A phenylalanine on one of the target's helices offers a binder a broad, oily ring to lean against. The target is a LysM peptidoglycan-binding domain-containing protein from Ruminococcus, and its partner here is a helical minibinder of 82 residues.

Target sequence: MVTYTVRPGNTLYAIAQFFGTNPEEIAEANGLVPPYTIFPGQELLLPIEEIRSPRYYVVRPGDTILSIADRYGLELENILSLNKLENPNIIYPGQILRLTK

Starting binder: SKKKGMSQKEFQKFVQKYYKNGGDEKLIEEFIESIFATKKEQKQAMKEFKSLLKEFKKYAKTEDELEDIIMFLILGVYLKAQ

Folding the sequences together gives this model.
Amino acid sequence: MVTYTVRPGNTLYAIAQFFGTNPEEIAEANGLVPPYTIFPGQELLLPIEEIRSPRYYVVRPGDTILSIADRYGLELENILSLNKLENPNIIYPGQILRLTK
Amino acid sequence: SKKKGMSQKEFQKFVQKYYKNGGDEKLIEEFIESIFATKKEQKQAMKEFKSLLKEFKKYAKTEDELEDIIMFLILGVYLKAQ
């Protein structure tokens, strides 16, 4: 479990994306109900042991699907299925990929 | 709420420009100004971006992780403006 202190401008969605989890898991761990309001200074329990891969990734110059998969310890085939890529050898900087479910 | 946003193609061009220019933070400011129509929204988005970056960069152990954080925050601005 990782504890995170909410800062001004933080949203549950941005925190979840950064730590590689989702807003619903954070909400359940902290007893939050919709609309999942959080406040600066609030301490959130994150249901993770460490920072995970992000759910969404912006392709950088020089990336390949394989290099991205290797970087985050992900299966190449799972990334391909999540993104409906016509040709896995052709990705562009700025393209948004989904890395996890 | 404003409706300007940015297409996926325009976002790709911004990211390509950002890296071509060595990751210049001034381009991030220009991006935020271009994607929101009102100065109120631009100021709020800029404030949120800087606050999140200040906090999340504490968790970066490598330059690659710091670049991930910056791109995650840029993506967050893009998605919020849609």

That phenylalanine is the target's F18, and the binder's third and fourth helices both start out touching it. Each mutant below is built on the running best and compared with it. Nothing was measured in a lab: every structure and every effect is a computer prediction.

## Mutant 1: F11L, F56M, L75Q

The binder's F11 and L75 share the target's V58 and I96, while its F56 touches target Y4, I15 and F18. In the model, F11L, F56M and L75Q render the binder far less sticky. No reliable bound structure emerges. Disrupted hydrophobic packing is a likely cause, and the starting design stays.

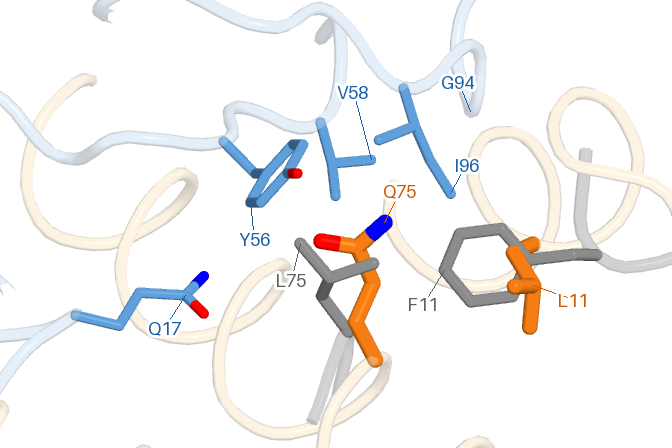
L75Q and F11L on the earlier pose, with old side chains gray, new ones orange, and target residues including Y56, V58 and I96 blue. In every panel, a dashed line is a polar contact in that particular model; the text goes by what most predictions agree on, which may be fewer bonds.

## Mutant 2: K80Q

The binder's K80, on helix 4, has no consistent partner on the target. The K80Q variant's affinity is estimated to be close to that of the running best. Glutamine finds no partner either, and is not kept.

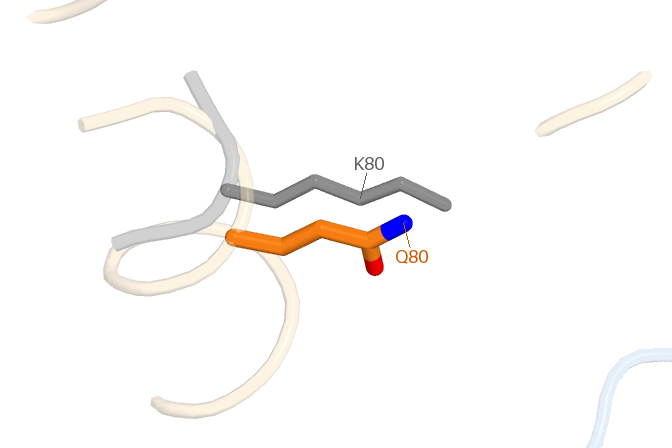
K80Q, with no target residue near enough to draw.

## Mutant 3: Y19R, E55K, I69T

Binder Y19 rests on target R60 and P61, binder E55 forms a salt bridge with target R7, and binder I69 touches target F18. As a result of Y19R, E55K and I69T, predicted affinity decreases sharply. The pose is uncertain, but two new positive charges near target arginines could be repelled.

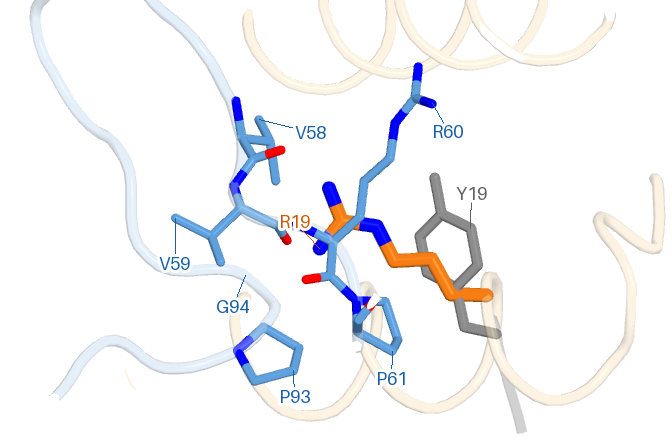
Y19R on the earlier pose, near target R60 and P61.

## Mutant 4: Y78F

The binder's Y78 lies against the target's I96. Y78F removes its hydroxyl, and modelled affinity holds steady. The ring still meets I96, suggesting that the hydroxyl adds little. Tyrosine stays.

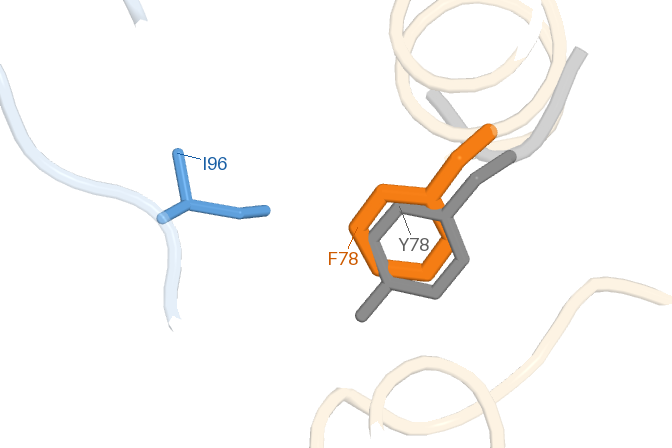
Y78F beside target I96.

## Mutant 5: F56L, E67K

Binder F56 sits among target Y4, I15 and F18, and binder E67 pairs with target R60. F56L and E67K leave the binder no more or less sticky in the prediction. Leucine touches target F18 and F19, while lysine loses the salt bridge. Another oily side chain seems acceptable at 56, though neither mutation is adopted.

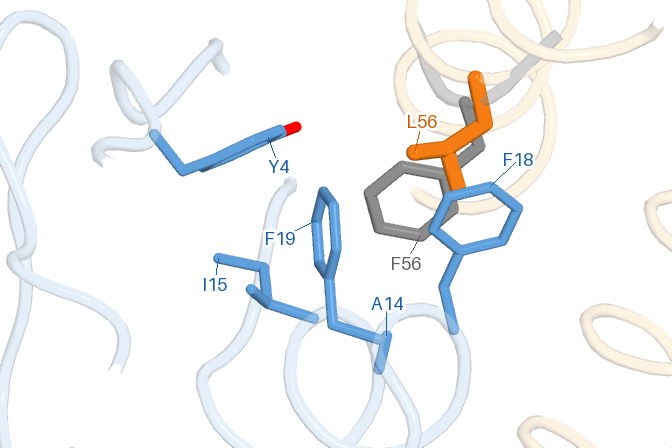
F56L among target Y4, I15, F18 and F19.

## Mutant 6: Q16L, E55K, F56Y

Binder Q16 hydrogen-bonds to the backbone of target P93, while binder E55 and F56 engage the target's R7 and F18 respectively. Affinity with Q16L, E55K and F56Y is estimated to be lower than that of the running best. Leucine cannot make glutamine's side-chain hydrogen bond, but with three mutations and no trustworthy pose, the cause remains open.

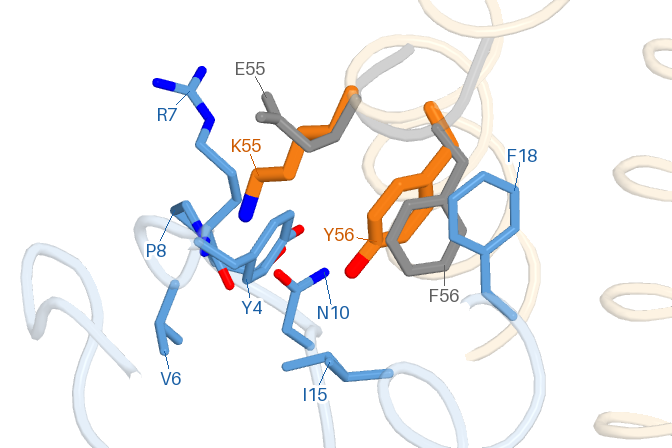
F56Y and E55K on the earlier pose, near target Y4, R7 and F18.

## Mutant 7: L52Y

On helix 3, the binder's L52 touches the target's N10 and A14. As a result of L52Y, computed affinity increases. Tyrosine keeps both contacts and adds hydrogen bonds to the target backbone at G9 and T11. A ring with a polar tip probably suits this spot because it can pack and bond at once. This becomes the running best.

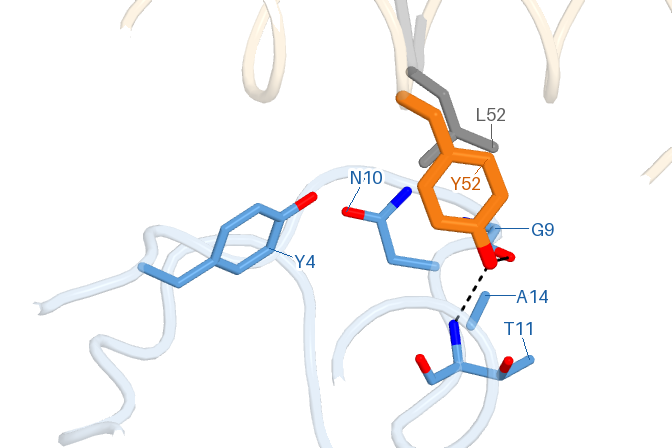
L52Y with target G9, N10, T11 and A14.

## Mutant 8: E65D

The binder's E65 only grazes the target's R71. E65D shortens it by one carbon, and predicted affinity holds steady. Aspartate offers the same charge and the same marginal contact, and is not carried forward.

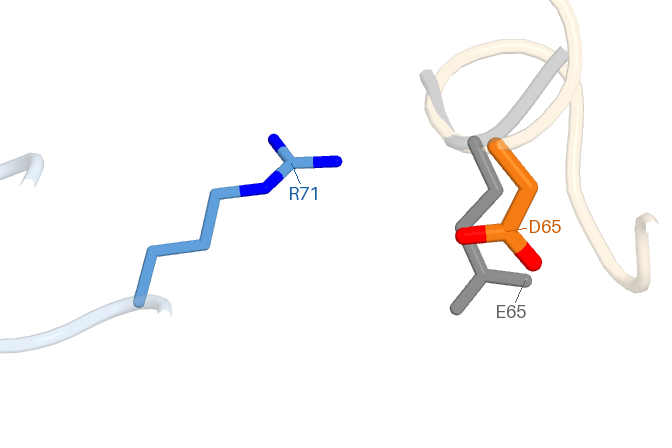
E65D near target R71.

## Mutant 9: S51K, E55K, Y59E

Binder S51 hydrogen-bonds to target P8 and N10, binder E55 pairs with target R7, and binder Y59 contacts target T3, F19 and I51. In the model, S51K, E55K and Y59E make the binder much less sticky. None of the new residues keeps a stable contact, the pose moves, and binder Y52 loses its backbone bonds. So much altered charge apparently unseats helix 3.

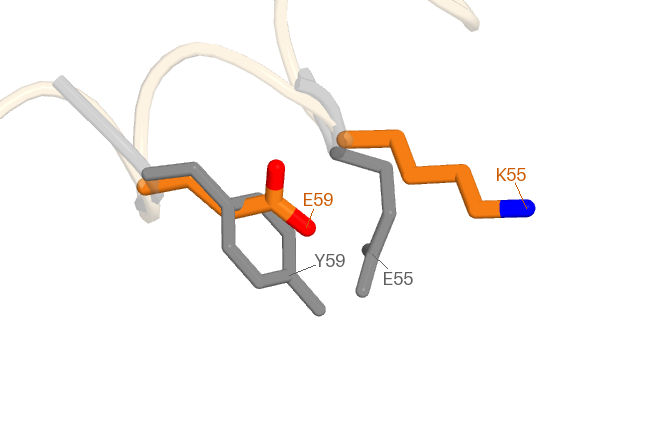
Y59E and E55K, with the old binder laid onto the new pose and no target residue close enough to show.

## Mutant 10: F56Y

The binder's F56 now nestles against the target's Y4 and F18. The F56Y variant's estimated affinity is lower than the running best's. Tyrosine instead bonds to the target backbone at P8, G9 and N10, and binder S51 loses its bond to N10. The new hydrogen bonds seem a poor trade for hydrophobic packing, so phenylalanine stays.

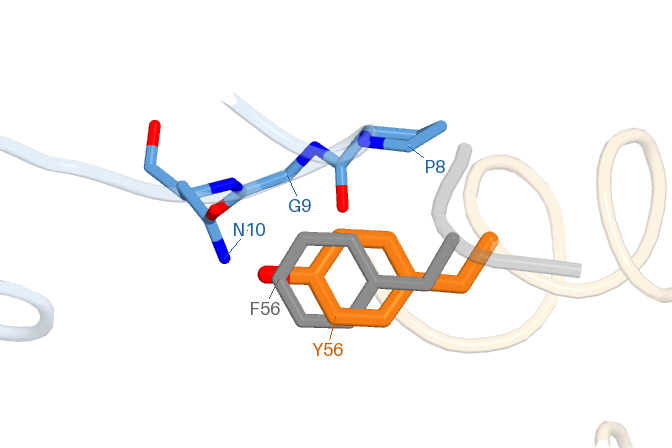
F56Y near target P8, G9 and N10, with the old binder laid onto the new pose.

## Mutant 11: D68N, G76L

On helix 4, binder D68 forms salt bridges with target R60 and R71, while binder G76 has no lasting contact. With D68N and G76L, predicted affinity increases. Asparagine hydrogen-bonds to R60, and leucine reaches target A14. Leucine adds oily surface and generally favors a helix more than glycine does, which may explain the gain, but neither mutation is tested alone. Both join the running best.

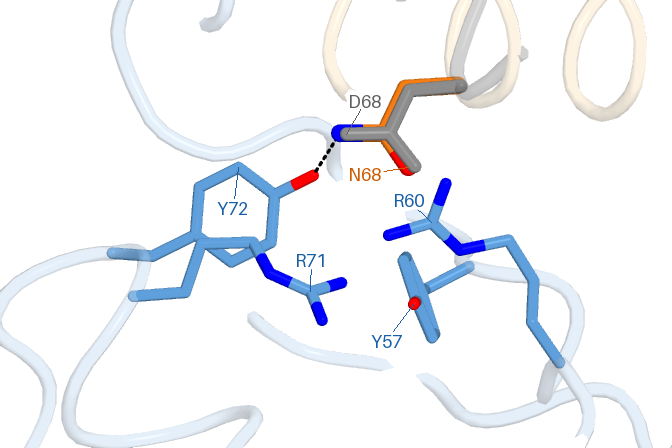
D68N among target Y57, R60, R71 and Y72.

## Mutant 12: Y59F, K80Q

Binder Y59 touches target V2, F19 and I51 and bonds to the backbone of T3, while binder K80 remains unengaged. Y59F and K80Q go in, and computed affinity holds steady. Phenylalanine loses the bond but packs against target V2, Y4 and F19, and glutamine stays free. The ring may be enough at 59. Neither mutation is kept.

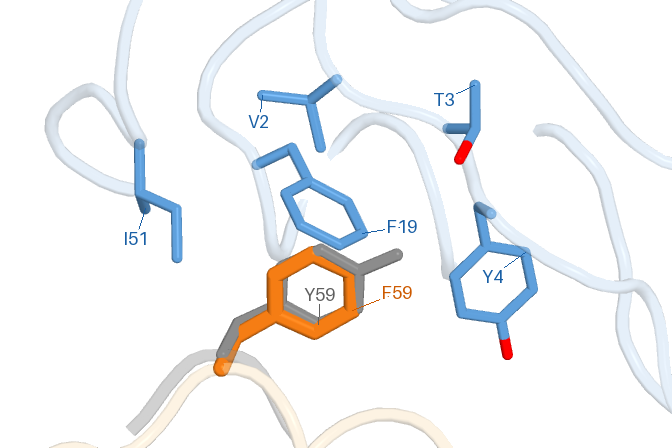
Y59F with target V2, T3, Y4, F19 and I51.

## Mutant 13: Y52F

The binder's Y52 bonds to the target backbone at G9 and T11. Removing its hydroxyl with Y52F renders the binder less sticky in the prediction. The ring still touches target N10 and A14, but both bonds vanish. This supports the idea that tyrosine's polar tip matters in this pose, and Y52 stays.

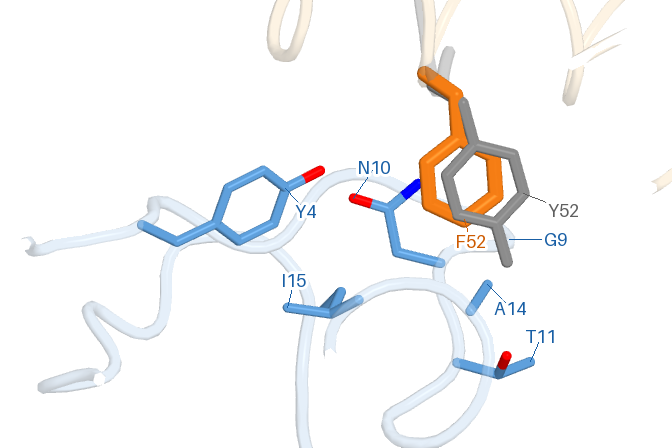
Y52F beside target G9, N10, T11 and A14.

## Mutant 14: E55Q, Y59F, F72M

Binder E55 pairs with target R7, binder Y59 bonds to target T3, and binder F72 leans on target Q17 and F18. The variant with E55Q, Y59F and F72M is estimated to have lower affinity than the running best. All three positions still touch the target, but the salt bridge and T3 bond are gone, as is binder S51's bond to target N10. Small losses may be adding up.

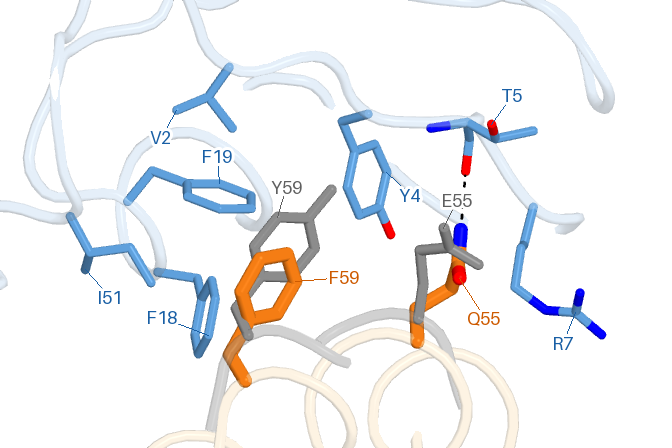
Y59F and E55Q near target Y4, T5, R7, F18 and F19.

## Mutant 15: F72M

This time only the binder's F72 changes, at its seat on target Q17 and F18. With F72M, modelled affinity holds. Methionine keeps both contacts, so a flexible hydrophobic chain can apparently stand in for the ring. The running best retains F72.

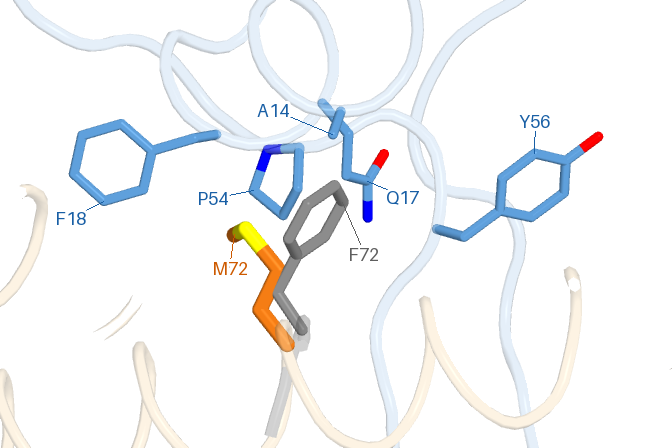
F72M beside target Q17 and F18.

## Mutant 16: E55Q

Binder E55 lies along target Y4 and T5 as well as pairing with R7. E55Q removes its charge, and predicted affinity holds steady. Glutamine still touches Y4 and R7, suggesting that the salt bridge is dispensable when the rest is intact. The mutation is set aside.

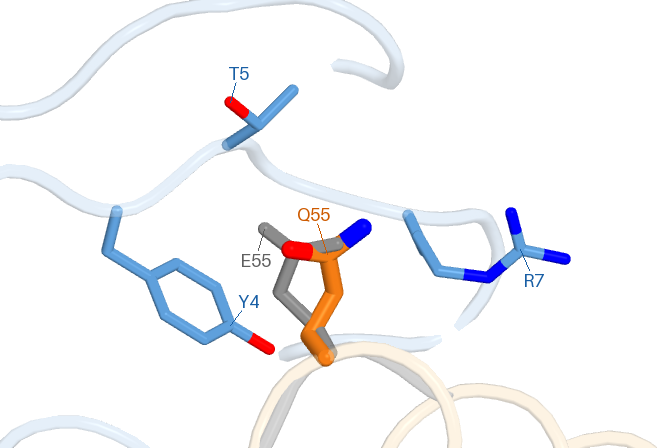
E55Q with target Y4, T5 and R7.

## Mutant 17: Y19V, K54E, Y78W

Binder Y19 covers target R60 and P61, binder K54 sits by the like-charged target R7, and binder Y78 touches target I96. In the model, Y19V, K54E and Y78W render the binder less sticky. Glutamate and tryptophan keep their predecessors' partners, but valine reaches only P61. Losing the ring against R60 may outweigh any relief of charge repulsion, although the mutations cannot be separated here.

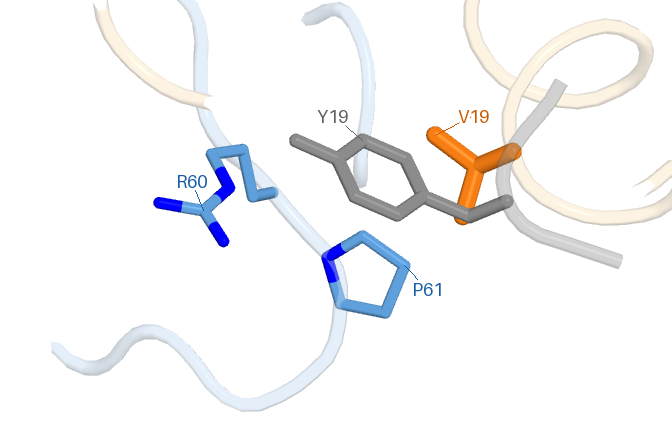
Y19V beside target R60 and P61.

## Mutant 18: K40E, E55Q, K80Q

The binder's K40 and K80 have no regular target partners, while its E55 contacts target Y4, T5 and R7. Affinity with K40E, E55Q and K80Q is estimated to be higher than that of the running best, and all three are kept.

The binder settles into a different pose. Its Q55 touches target V2 and bonds to the backbone of T3, and its Y52 now bonds to the backbone of target T5. The target's R7 meets binder Q80 and forms a salt bridge with binder E48. Binder E40 has no stable contact, and E55Q and K80Q each changed little alone, so the gain may come from the combination. The contacts do not reveal what drives the move.

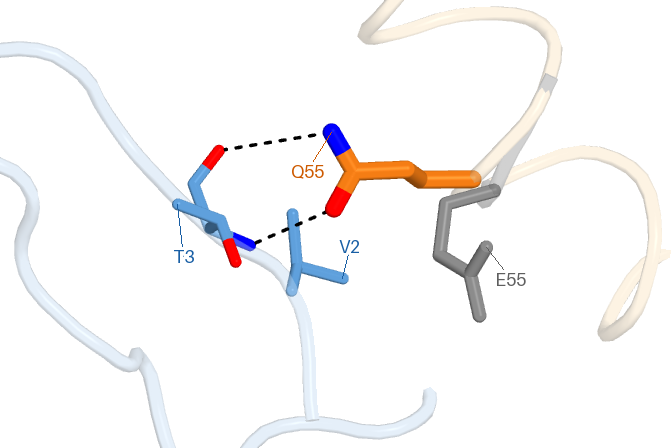
E55Q near target V2 and T3, with the old binder laid onto the new pose.

## What this target wants

Mutant 18 is the best design overall, with predicted binding far better than at the start. It carries K40E, L52Y, E55Q, D68N, G76L and K80Q.

Final binder: SKKKGMSQKEFQKFVQKYYKNGGDEKLIEEFIESIFATKEEQKQAMKEFKSYLKQFKKYAKTEDELENIIMFLILLVYLQAQ

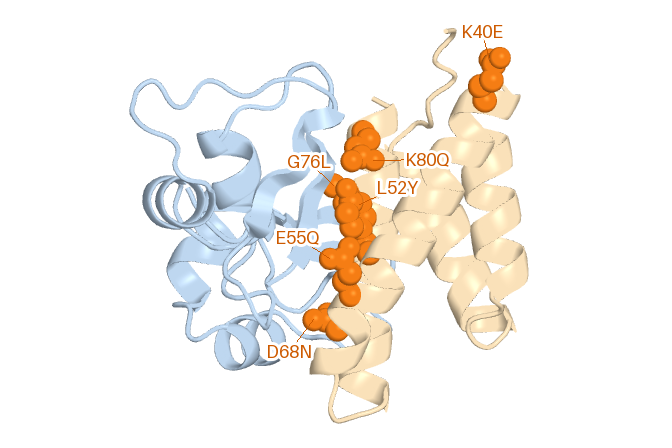
The whole final complex, with the target pale blue, the binder pale orange, and side chains that differ from the start as orange spheres.

The predictions favor hydrophobic cover for two target patches. The binder's F11, V15, M71, L75 and Y78 spread over the strand residues V58 and I96. Its F56, F72, L75, L76 and L79 gather around the helical F18 and F19. In the earlier poses, leucine at 56, methionine at 72 and phenylalanine at 78 are tolerated, so oily character seems to count for more than exact shape there.

Around those patches, the favored design bonds to the target's backbone through glutamines at 16 and 55 and tyrosines at 52 and 59. The evidence is clearest at 52, where tyrosine is predicted to beat both leucine and phenylalanine. The target's R7, R60 and R71 are met by the binder's acidic E48, D64 and E67, with the ring of binder Y19 against R60, though individual salt bridges can be spared.

The predictions argue against adding a hydroxyl at binder position 56 or removing the one at 52. Less firmly, since these come only in groups, they disfavor a polar residue at 75, lysine at 55, glutamate at 59 and loss of the ring at 19. They also favor checking combinations afresh, because substitutions tolerated separately at 55, 59 and 72 lower the predicted affinity when made together.